Mutating an antibody Fv against a TlpA disulfide reductase family protein

The target is a TlpA disulfide reductase family protein from Rhodanobacter, possibly a single domain of it: MLAAAVGGYVQHRLQNVTAAPDDSVMASSVIGQPLPALSLPDLDGKLHRLSDYRGHRVLINFWASWCLPCLQEMPALVKVQQNFGDHGPIVVGIAMDEPVHVRAFLAVHPVNYPILVGKRDAPSTSLILGNRRQNLPYSVLVGDDGRILATHEGAMTLEQMASWLSP

The starting Fv, with its heavy (H:) and light (L:) chains each numbered sequentially: VH: QVQLQETGGGLVQPGASMKLSCKASGFTFSVSLIYWVRQRPGQGLEWVAWIFVPRGSTDYNDKVKGRATITRDTSSNTAYLQMSSLTSEDTAVYYCARDLPGDEYWGQGTTVTVSS VL: DIVLTQTPLTLPVSPGQRATISCRASQSVTKKGINYLQWYQQKPGQPPKLLVYWASKLQSGVPARFSGSGSGTDFTLTIHPVEPEDFATYFCQQDLDNRYTFGGGTKLEIK

Modelled complex:
């Protein structure tokens, strides 16, 4: 682990990371699977189970306050949630960031959907949901039965978000 | 280029019905929220109705509820506003608009005149 | 529905000066920290043009001399400096809970 850079530590490969599947295989392997059993805290420290959103079509948005494309897409996430209303599909933001930075950002740029704090240690919360490259933003569509229907690497437009959340 | 084109205005008699069209181009109509706003001569703006095209959900100003129907046709990228039992209070320029933060767009409007 | 009251109804100013337009809502238009309050500009014979959304965010292509502020029930549009093309009527609008209402308008007139 810490000897990762070893020996060659400049070219380290700690884990069996070199045997990892291709990114496309990894992304495909989560589609159709049930959403893993995960509990994540909100910014007040209250734990939420991701399965508690069952019954709703869910757009899970992985983001961070330092991620410019994430921030540029957030107004669209707010608007799409507003358009679908309180009883329809749900946007859920999972911040891959320190809670203090997330609170500071949201104090100036609030959102109308739940924000949870993801785990950034291996395996990170976004990796568990198929983000093999661990780039942000990363989005996951979950059906009302709790199965992963699609994933998206990079920013989404409001049109793409609305299309995802429309059955 | 984003465009919204209203048609269907004109002179109508009191008690008649009208159907206005809002034809969209240059954006993805099927995932949009489209709304109608009217403006009586010399007066301010008044929201009439909206339709959220993906779900077909709608809402209406109470002043027109019961006699207005907003619909969409995704094959022609067109939203429609139909109103019945028209009175002189319905005389206005009717605008359609796409509701999108940071990139909202309005049509040029179509004039409806209700007179006997 | 939420009533929006604008003051003043008419605002005479000279180019180069500051214009301040107020909008008061009959109840709060803030929900989960978002201010559901917009500002529009309308010139005669033209459709309204969105200037500001969510109280303080500028629509794409709107000059920085326009700014919005406020929360809850009290909101302000400021134009500084006023340019000749800014003489128009200004409306506030709210869309809380997707039920839209407009203020009565403020006519910005050349002094």
């Amino acid at each position: 682990m810490l000897a990762a850079a070893v020996g060659g530590y400049v070219q380290h490969r700690l884990q069996n990371v070199t045997a990892a599947p291709d990114d496309s295989v990894m992304a495909s392997s989560v589609i159709g699977q049930p959403l893993p059993a995960l509990s994540l805290p909100d910014l007040d420290g209250k734990l939420h189970r991701l399965s508690d959103y069952r019954g709703h079509r869910v757009l899970i948005n992985f983001w961070a306050s330092w991620c410019l494309p994430c921030l540029q897409e957030m107004p669209a996430l707010v608007k799409v949630q507003q358009n679908f209303g309180d009883h329809g599909p749900i946007v859920v933001g999972i911040a891959m960031d320190e809670p203090v930075h997330v609170r500071a950002f949201l104090a100036v740029h609030p959102v109308n959907y739940p924000i949870l704090v993801g785990k950034r240690d291996a395996p990170s919360t976004s990796l568990i949901l198929g983000n093999r490259r661990q780039n942000l933003p990363y989005s996951v569509l979950v059906g009302d039965d709790g199965r992963i229907l699609a994933t998206h690497e990079g920013a989404m437009t409001l049109e793409q978000m609305a299309s995802w959340l429309s059955p | 280029q984003v465009q919204l084109q209203e048609t269907g205005g004109g002179l109508v008699q009191p008690g008649a019905s009208m159907k206005l069209s809002c034809k969209a181009s240059g954006f993805t109509f099927s995932v949009s929220l489209i709304y109608w706003v009217r403006q009586r001569p010399g007066q301010g703006l008044e929201w009439v109705a909206w339709i959220f095209v993906p779900r077909g959900s709608t809402d209406y100003n109470d002043k027109v509820k019961g006699r207005a129907t907003i619909t969409r046709d995704t094959s022609s990228n067109t939203a429609y506003l139909q109103m019945s039992s028209l009175t002189s209070e319905d005389t206005a320029v009717y605008y359609c608009a796409r509701d999108l933060p940071g990139d909202e767009y309005w049509g040029q409007g179509t004039t409806v005149t209700v007179s006997s | 529905d939420i009533v929006l009251t604008q003051t003043p109804l008419t605002l005479p100013v000279s180019p180069g000066q500051r214009a301040t337009i107020s909008c008061r809502a009959s109840q709060s238009v803030t929900k989960k920290g978002i201010n559901y309050l917009q500002w529009y500009q309308q010139k005669p014979g033209q459709p309204p043009k969105l200037l500001v959304y969510w109280a303080s965010k500028l629509q794409s292509g709107v000059p920085a001399r326009f700014s919005g502020s406020g929360s809850g029930t009290d909101f302000t549009l400021t134009i500084h400096p006023v340019e000749p093309e800014d003489f128009a009527t200004y409306f506030c609008q709210q869309d809380l809970d997707n039920r839209y209402t407009f203020g009565g308008g403020t006519k910005l007139e050349i002094k």

All structures and binding effects described here come from computation, and none has been measured in a laboratory.

What happens when the starting design takes H:T28P and H:F52Y? Predicted binding is essentially unchanged, so the starting design remains the template, the best design so far and the basis of the next mutant. In CDR-H1, H:T28 hydrogen-bonds to the target's E159 (target residues carry no prefix). Proline has neither a hydroxyl nor a backbone NH, and only rests against E159. In CDR-H2, H:Y52 lies against N83 and F84 just as phenylalanine does. The hydrogen bonding therefore looks dispensable, and the added ring hydroxyl tolerable.

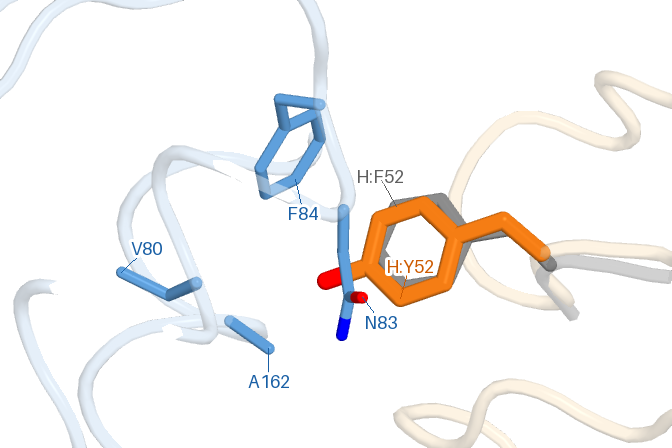
H:F52Y near the target's V80, N83, F84 and A162, with the old side chain in gray, the new one in orange and target residues in blue. In every panel, a dashed line is a polar contact in that particular model; some don't hold up in repeat predictions, and the text doesn't count them.

How does H:R55T fare on its own? It is predicted to improve binding, and the mutant becomes the template. This CDR-H2 position touches F84 both before and after, while a salt bridge between L:K31 and D86 disappears. A short, uncharged threonine may sit beside the aromatic ring at less cost than a long, flexible arginine, although the contacts alone do not explain the gain.

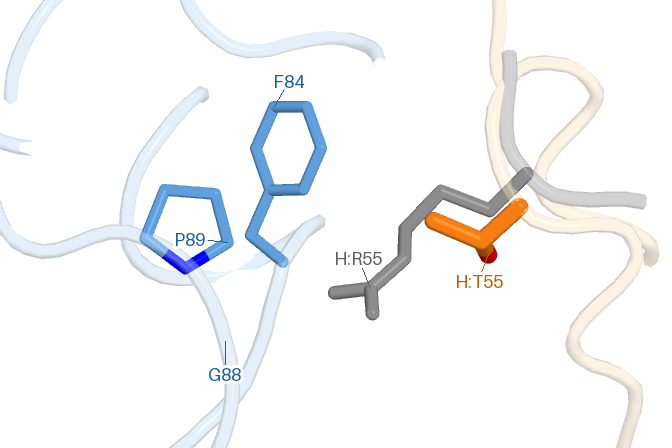
H:R55T with the target's F84, G88 and P89.

What is the effect of pairing H:F52P with H:L100F? The mutant is far inferior by the score and is set aside. In the template, H:F52 covers N83 and F84, and H:L100 in CDR-H3 leans on L158. The mutant cannot be placed reliably on the target, so there are no new contacts to read. Proline removes the aromatic ring and constrains the backbone, while phenylalanine adds bulk at H:100. Either could be responsible.

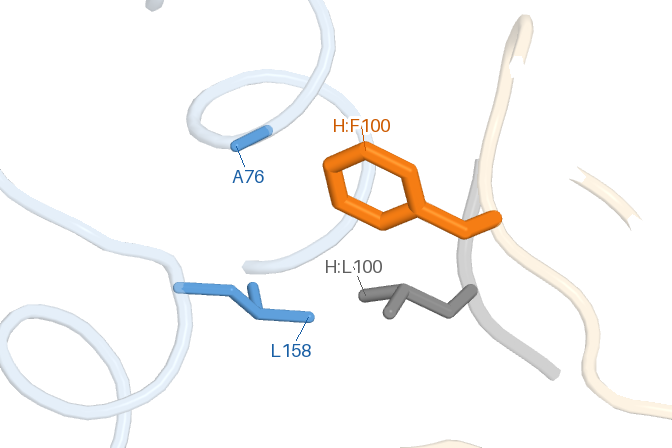
H:L100F with the target's A76 and L158.

Where does the combination of H:T28I, H:F52Y and L:N98S lead? Predicted binding is reduced, and the template stays. H:I28 touches E159 without hydrogen-bonding, and H:Y52 keeps its place on N83 and F84. In CDR-L3, L:N98 hydrogen-bonds to Q82, including its backbone, whereas the shorter serine hardly reaches that residue. Salt bridges from H:R98 to E159 and from L:D95 to K79 also go. Since the first mutant tolerates similar heavy-chain changes, the loss of the asparagine amide is a reasonable but unproven suspect.

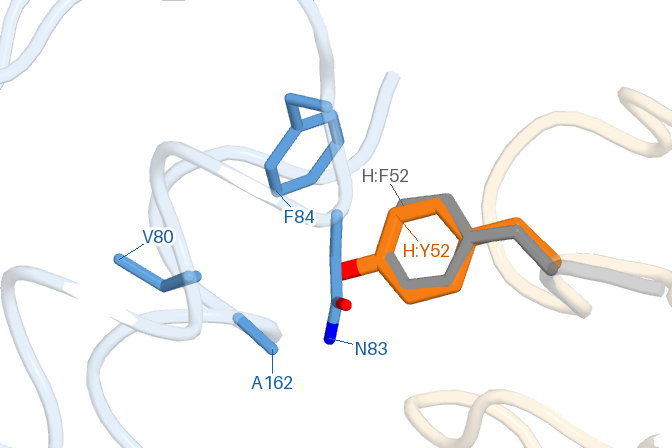
H:F52Y with the target's V80, N83, F84 and A162.

What about H:T28I together with L:I34L and L:N98Y? This mutant underperforms by a wide margin in silico and is dropped. H:I28 again gives up the hydrogen bonding to E159. In CDR-L1, L:I34 fits against V78 and the loop residues P110, V111 and N112. Leucine keeps only V78 and P110, and nearby L:K32 loses its hydrogen bond to the N112 backbone. L:Y98 lies against Q82 and N83 and hydrogen-bonds to their backbone, so it is hardly short of contacts. The loosened hold on the loop suggests that isoleucine's branching matters, though the mutations cannot be separated.

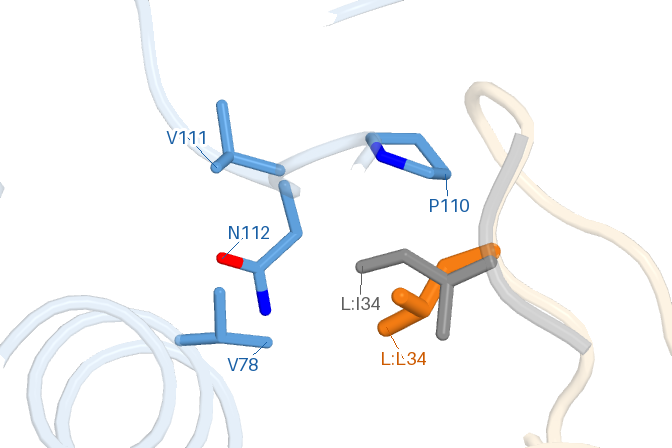
L:I34L with the target's V78, P110, V111 and N112.

How do H:L33H and H:F52T affect the design? Together they are expected to hurt binding greatly, and neither is kept. Histidine at H:33, in CDR-H1, touches N83 as leucine does. H:T52, however, only grazes N83 and leaves F84, while L:D95 gains a backbone hydrogen bond to Q82. Threonine is probably too small to replace the ring, although the more polar histidine may share the blame.

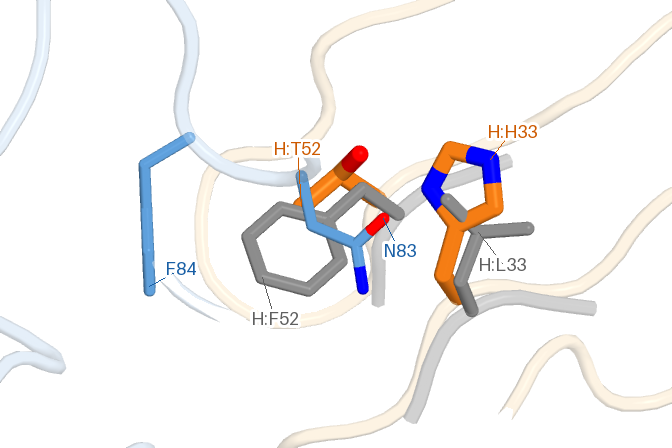
H:F52T and H:L33H with the target's N83 and F84.

What follows from H:P101F and H:E104D? The mutant is superior by the score and takes over as the template. In CDR-H3, H:P101 contacts K79 and L158, whereas phenylalanine lies against P75 and K79. A larger nonpolar side chain plausibly suits the proline ring and the hydrocarbon stem of the lysine. H:L33 no longer rests on N83, nor H:D99 on K79. Neither acid at H:104 makes a lasting target contact, which points toward H:F101 as the cause without excluding an indirect effect of H:D104.

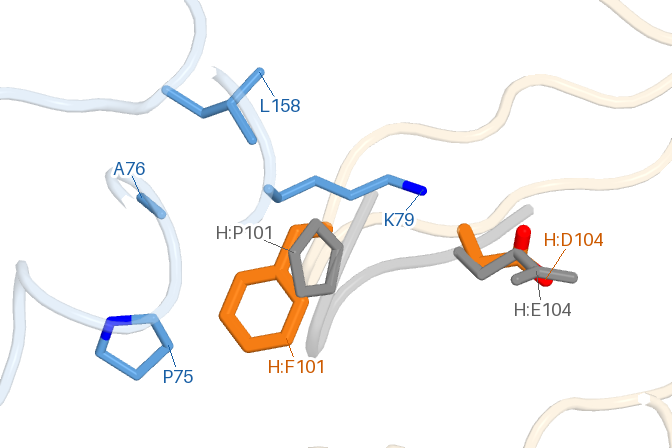
H:P101F and H:E104D with the target's P75, A76, K79 and L158.

What do H:V31G, H:F52L and L:K31G do in combination? They are predicted to impair binding severely, so the template is retained. H:V31 in CDR-H1 sits against a helix at E159, A162 and S163, while glycine merely brushes E159 and A162. H:L52 still reaches N83 and F84, and L:G31 loses what is only a faint contact with D86. H:T28 and H:L33 gain packing on E159 and N83, respectively. Removing the valine is the most visible loss, but flexible glycines and the missing ring at H:52 may also count.

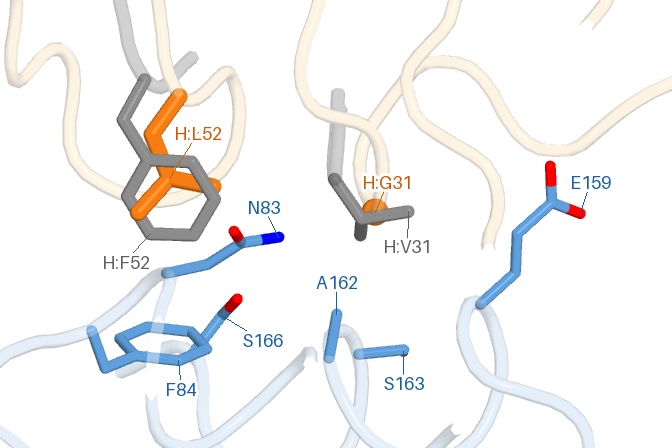
H:V31G and H:F52L with the target's N83, F84, E159, A162, S163 and S166.

How does the template respond to H:T28A, L:I34Y and L:K57D? Predicted binding is sharply reduced, and the mutant is discarded. The original residues provide a backbone hydrogen bond to E159, packing along P110 to N112, and a hydrogen bond from CDR-L2 to the target's H109, respectively. No dependable model of the mutant complex emerges to show what replaces them. Tyrosine may be too bulky for the isoleucine's site, and the charge reversal at L:57 is another candidate.

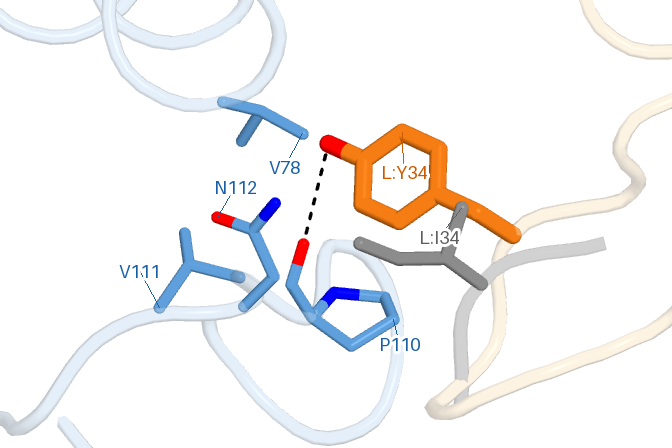
L:I34Y with the target's V78, P110, V111 and N112.

What is the result of H:T28S with H:L100F? The score is about level, which leaves the template in place. Serine loses the backbone hydrogen bond and scarcely meets E159. H:L100 lies against L158 and E159, but phenylalanine finds no stable partner, while H:D99 regains its packing on K79. The leucine's contacts thus seem to contribute little. This also shifts suspicion for the earlier H:F52P and H:L100F result toward the proline, though the template has changed since.

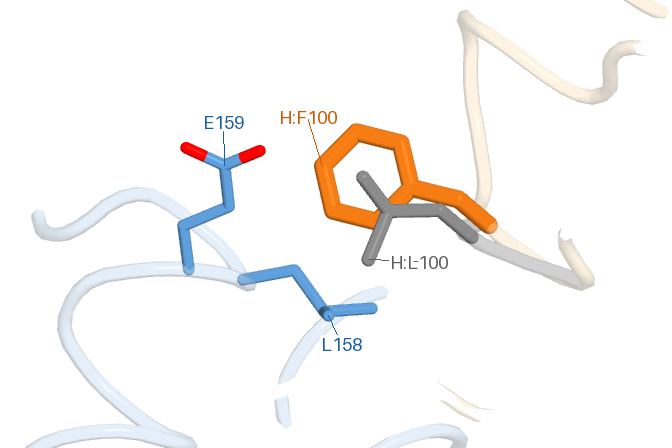
H:L100F with the target's L158 and E159.

What comes of L:I34Y alongside L:Y36A? The pair is far inferior by the score and is not carried forward. L:Y34 leaves P110, V111 and N112 to lie on V78 and hydrogen-bond to Q82. Also in CDR-L1, L:Y36 rests against Q82, a contact that alanine cannot maintain. L:N98 loses its bond to the Q82 backbone, instead packing on that residue and bonding to N83. The new polar contacts apparently do not make up for the lost fit against the loop and Q82.

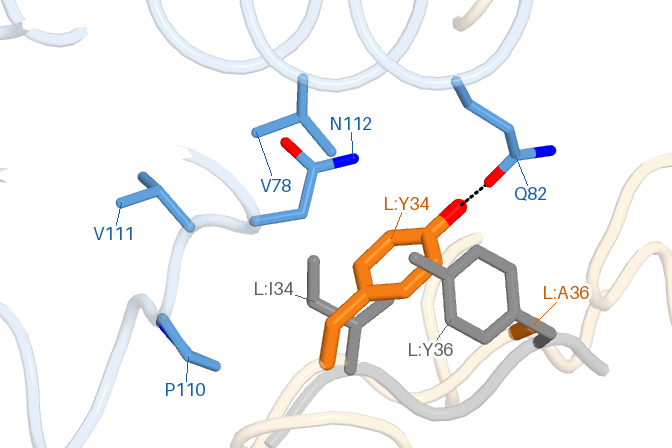
L:I34Y and L:Y36A with the target's V78, Q82, P110, V111 and N112.

How do H:T28D, H:L100R and H:F101L perform together? This mutant outperforms the template in silico and replaces it. H:D28 loses steady contact with the target, but H:R100 trades leucine's packing on L158 and E159 for a salt bridge to E159. H:L101 keeps P75 and K79 and adds A76. Meanwhile H:P54 stops packing on F84, the L:K57 hydrogen bond to H109 goes, and so does the L:D95 salt bridge to K79. Charge pairing at H:100 and a closer nonpolar fit at H:101 are both plausible sources of the gain, but neither is tested alone.

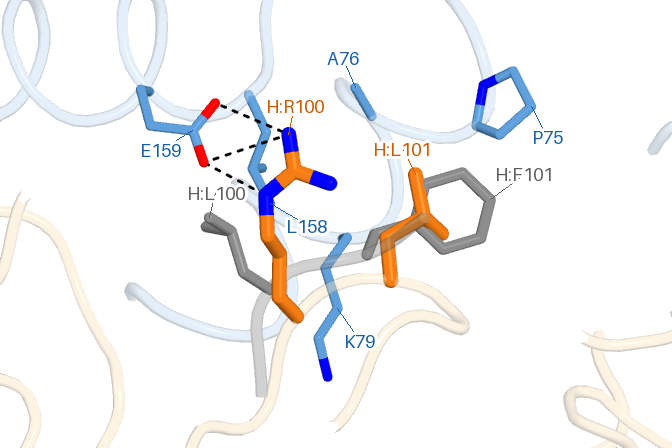
H:F101L and H:L100R with the target's P75, A76, K79, L158 and E159.

What does H:P54F do by itself? It is expected to hurt binding substantially, so the proline stays. In CDR-H2, H:P54 only skims F84, S166 and P167. Phenylalanine presses on S166 and P167, but H:F52 loses N83 and H:T55 loses F84. L:D95 recovers its salt bridge to K79 and gains a backbone hydrogen bond to Q82, without rescuing the score. The proline may matter mainly by shaping the loop so that its neighbors reach the target.

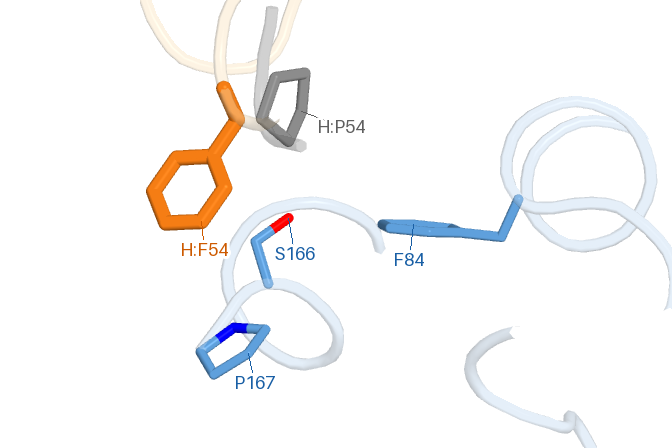
H:P54F with the target's F84, S166 and P167.

What happens with H:P54T and H:L101Q? Predicted binding is greatly reduced, and the template is kept. H:T54 settles against S166, while H:Q101 abandons P75, A76 and K79 for L158. The L:D95 salt bridge to K79 again returns. A polar amide probably suits the leucine's nonpolar site poorly, but replacing the proline could also account for the drop.

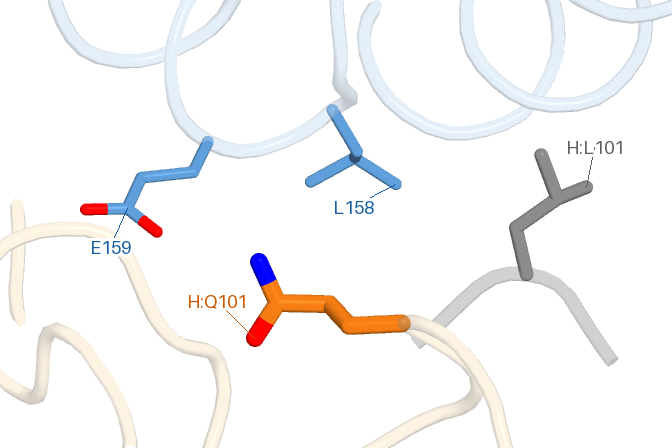
H:L101Q with the target's L158 and E159, with the old binder laid onto the new pose.

The best design overall carries H:T28D, H:R55T, H:L100R, H:P101L and H:E104D. It is far superior to the starting design by the score, and its interface is modelled with confidence.

Its sequence is: VH: QVQLQETGGGLVQPGASMKLSCKASGFDFSVSLIYWVRQRPGQGLEWVAWIFVPTGSTDYNDKVKGRATITRDTSSNTAYLQMSSLTSEDTAVYYCARDRLGDDYWGQGTTVTVSS VL: DIVLTQTPLTLPVSPGQRATISCRASQSVTKKGINYLQWYQQKPGQPPKLLVYWASKLQSGVPARFSGSGSGTDFTLTIHPVEPEDFATYFCQQDLDNRYTFGGGTKLEIK

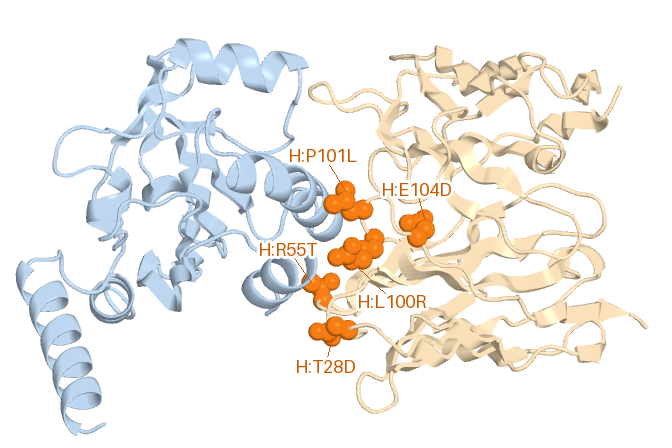
The whole final complex, with the target in pale blue, the binder in pale orange and side chains that differ from the start as orange spheres.

For this target, the predictions favor a binder that covers the helical surface from P75 to F84 and holds on at either side. That means a nonpolar side chain such as leucine at H:101 against P75, A76 and K79, with L:W54 on P75 and V78 and the acid H:D99 paired with K79. Q82 is served by the ring of L:Y36 and by hydrogen bonds from L:D95 and L:N98. N83 and F84 appear best met by an aromatic residue at H:52, with threonine preferred to arginine at H:55. On one side, the small hydrophobic H:V31 and the positive H:R100 engage the helix bearing E159. On the other, L:I34 and L:K32 hold the loop from P110 to N112. H:28 seems to need no target contact.

The clearest change to avoid is replacing H:P54 with a bulky ring. The predictions also disfavor a nonaromatic H:52, glycine at H:31, glutamine at H:101, alanine at L:36, leucine or tyrosine at L:34, and serine or tyrosine at L:98, although each of these appears only alongside other mutations.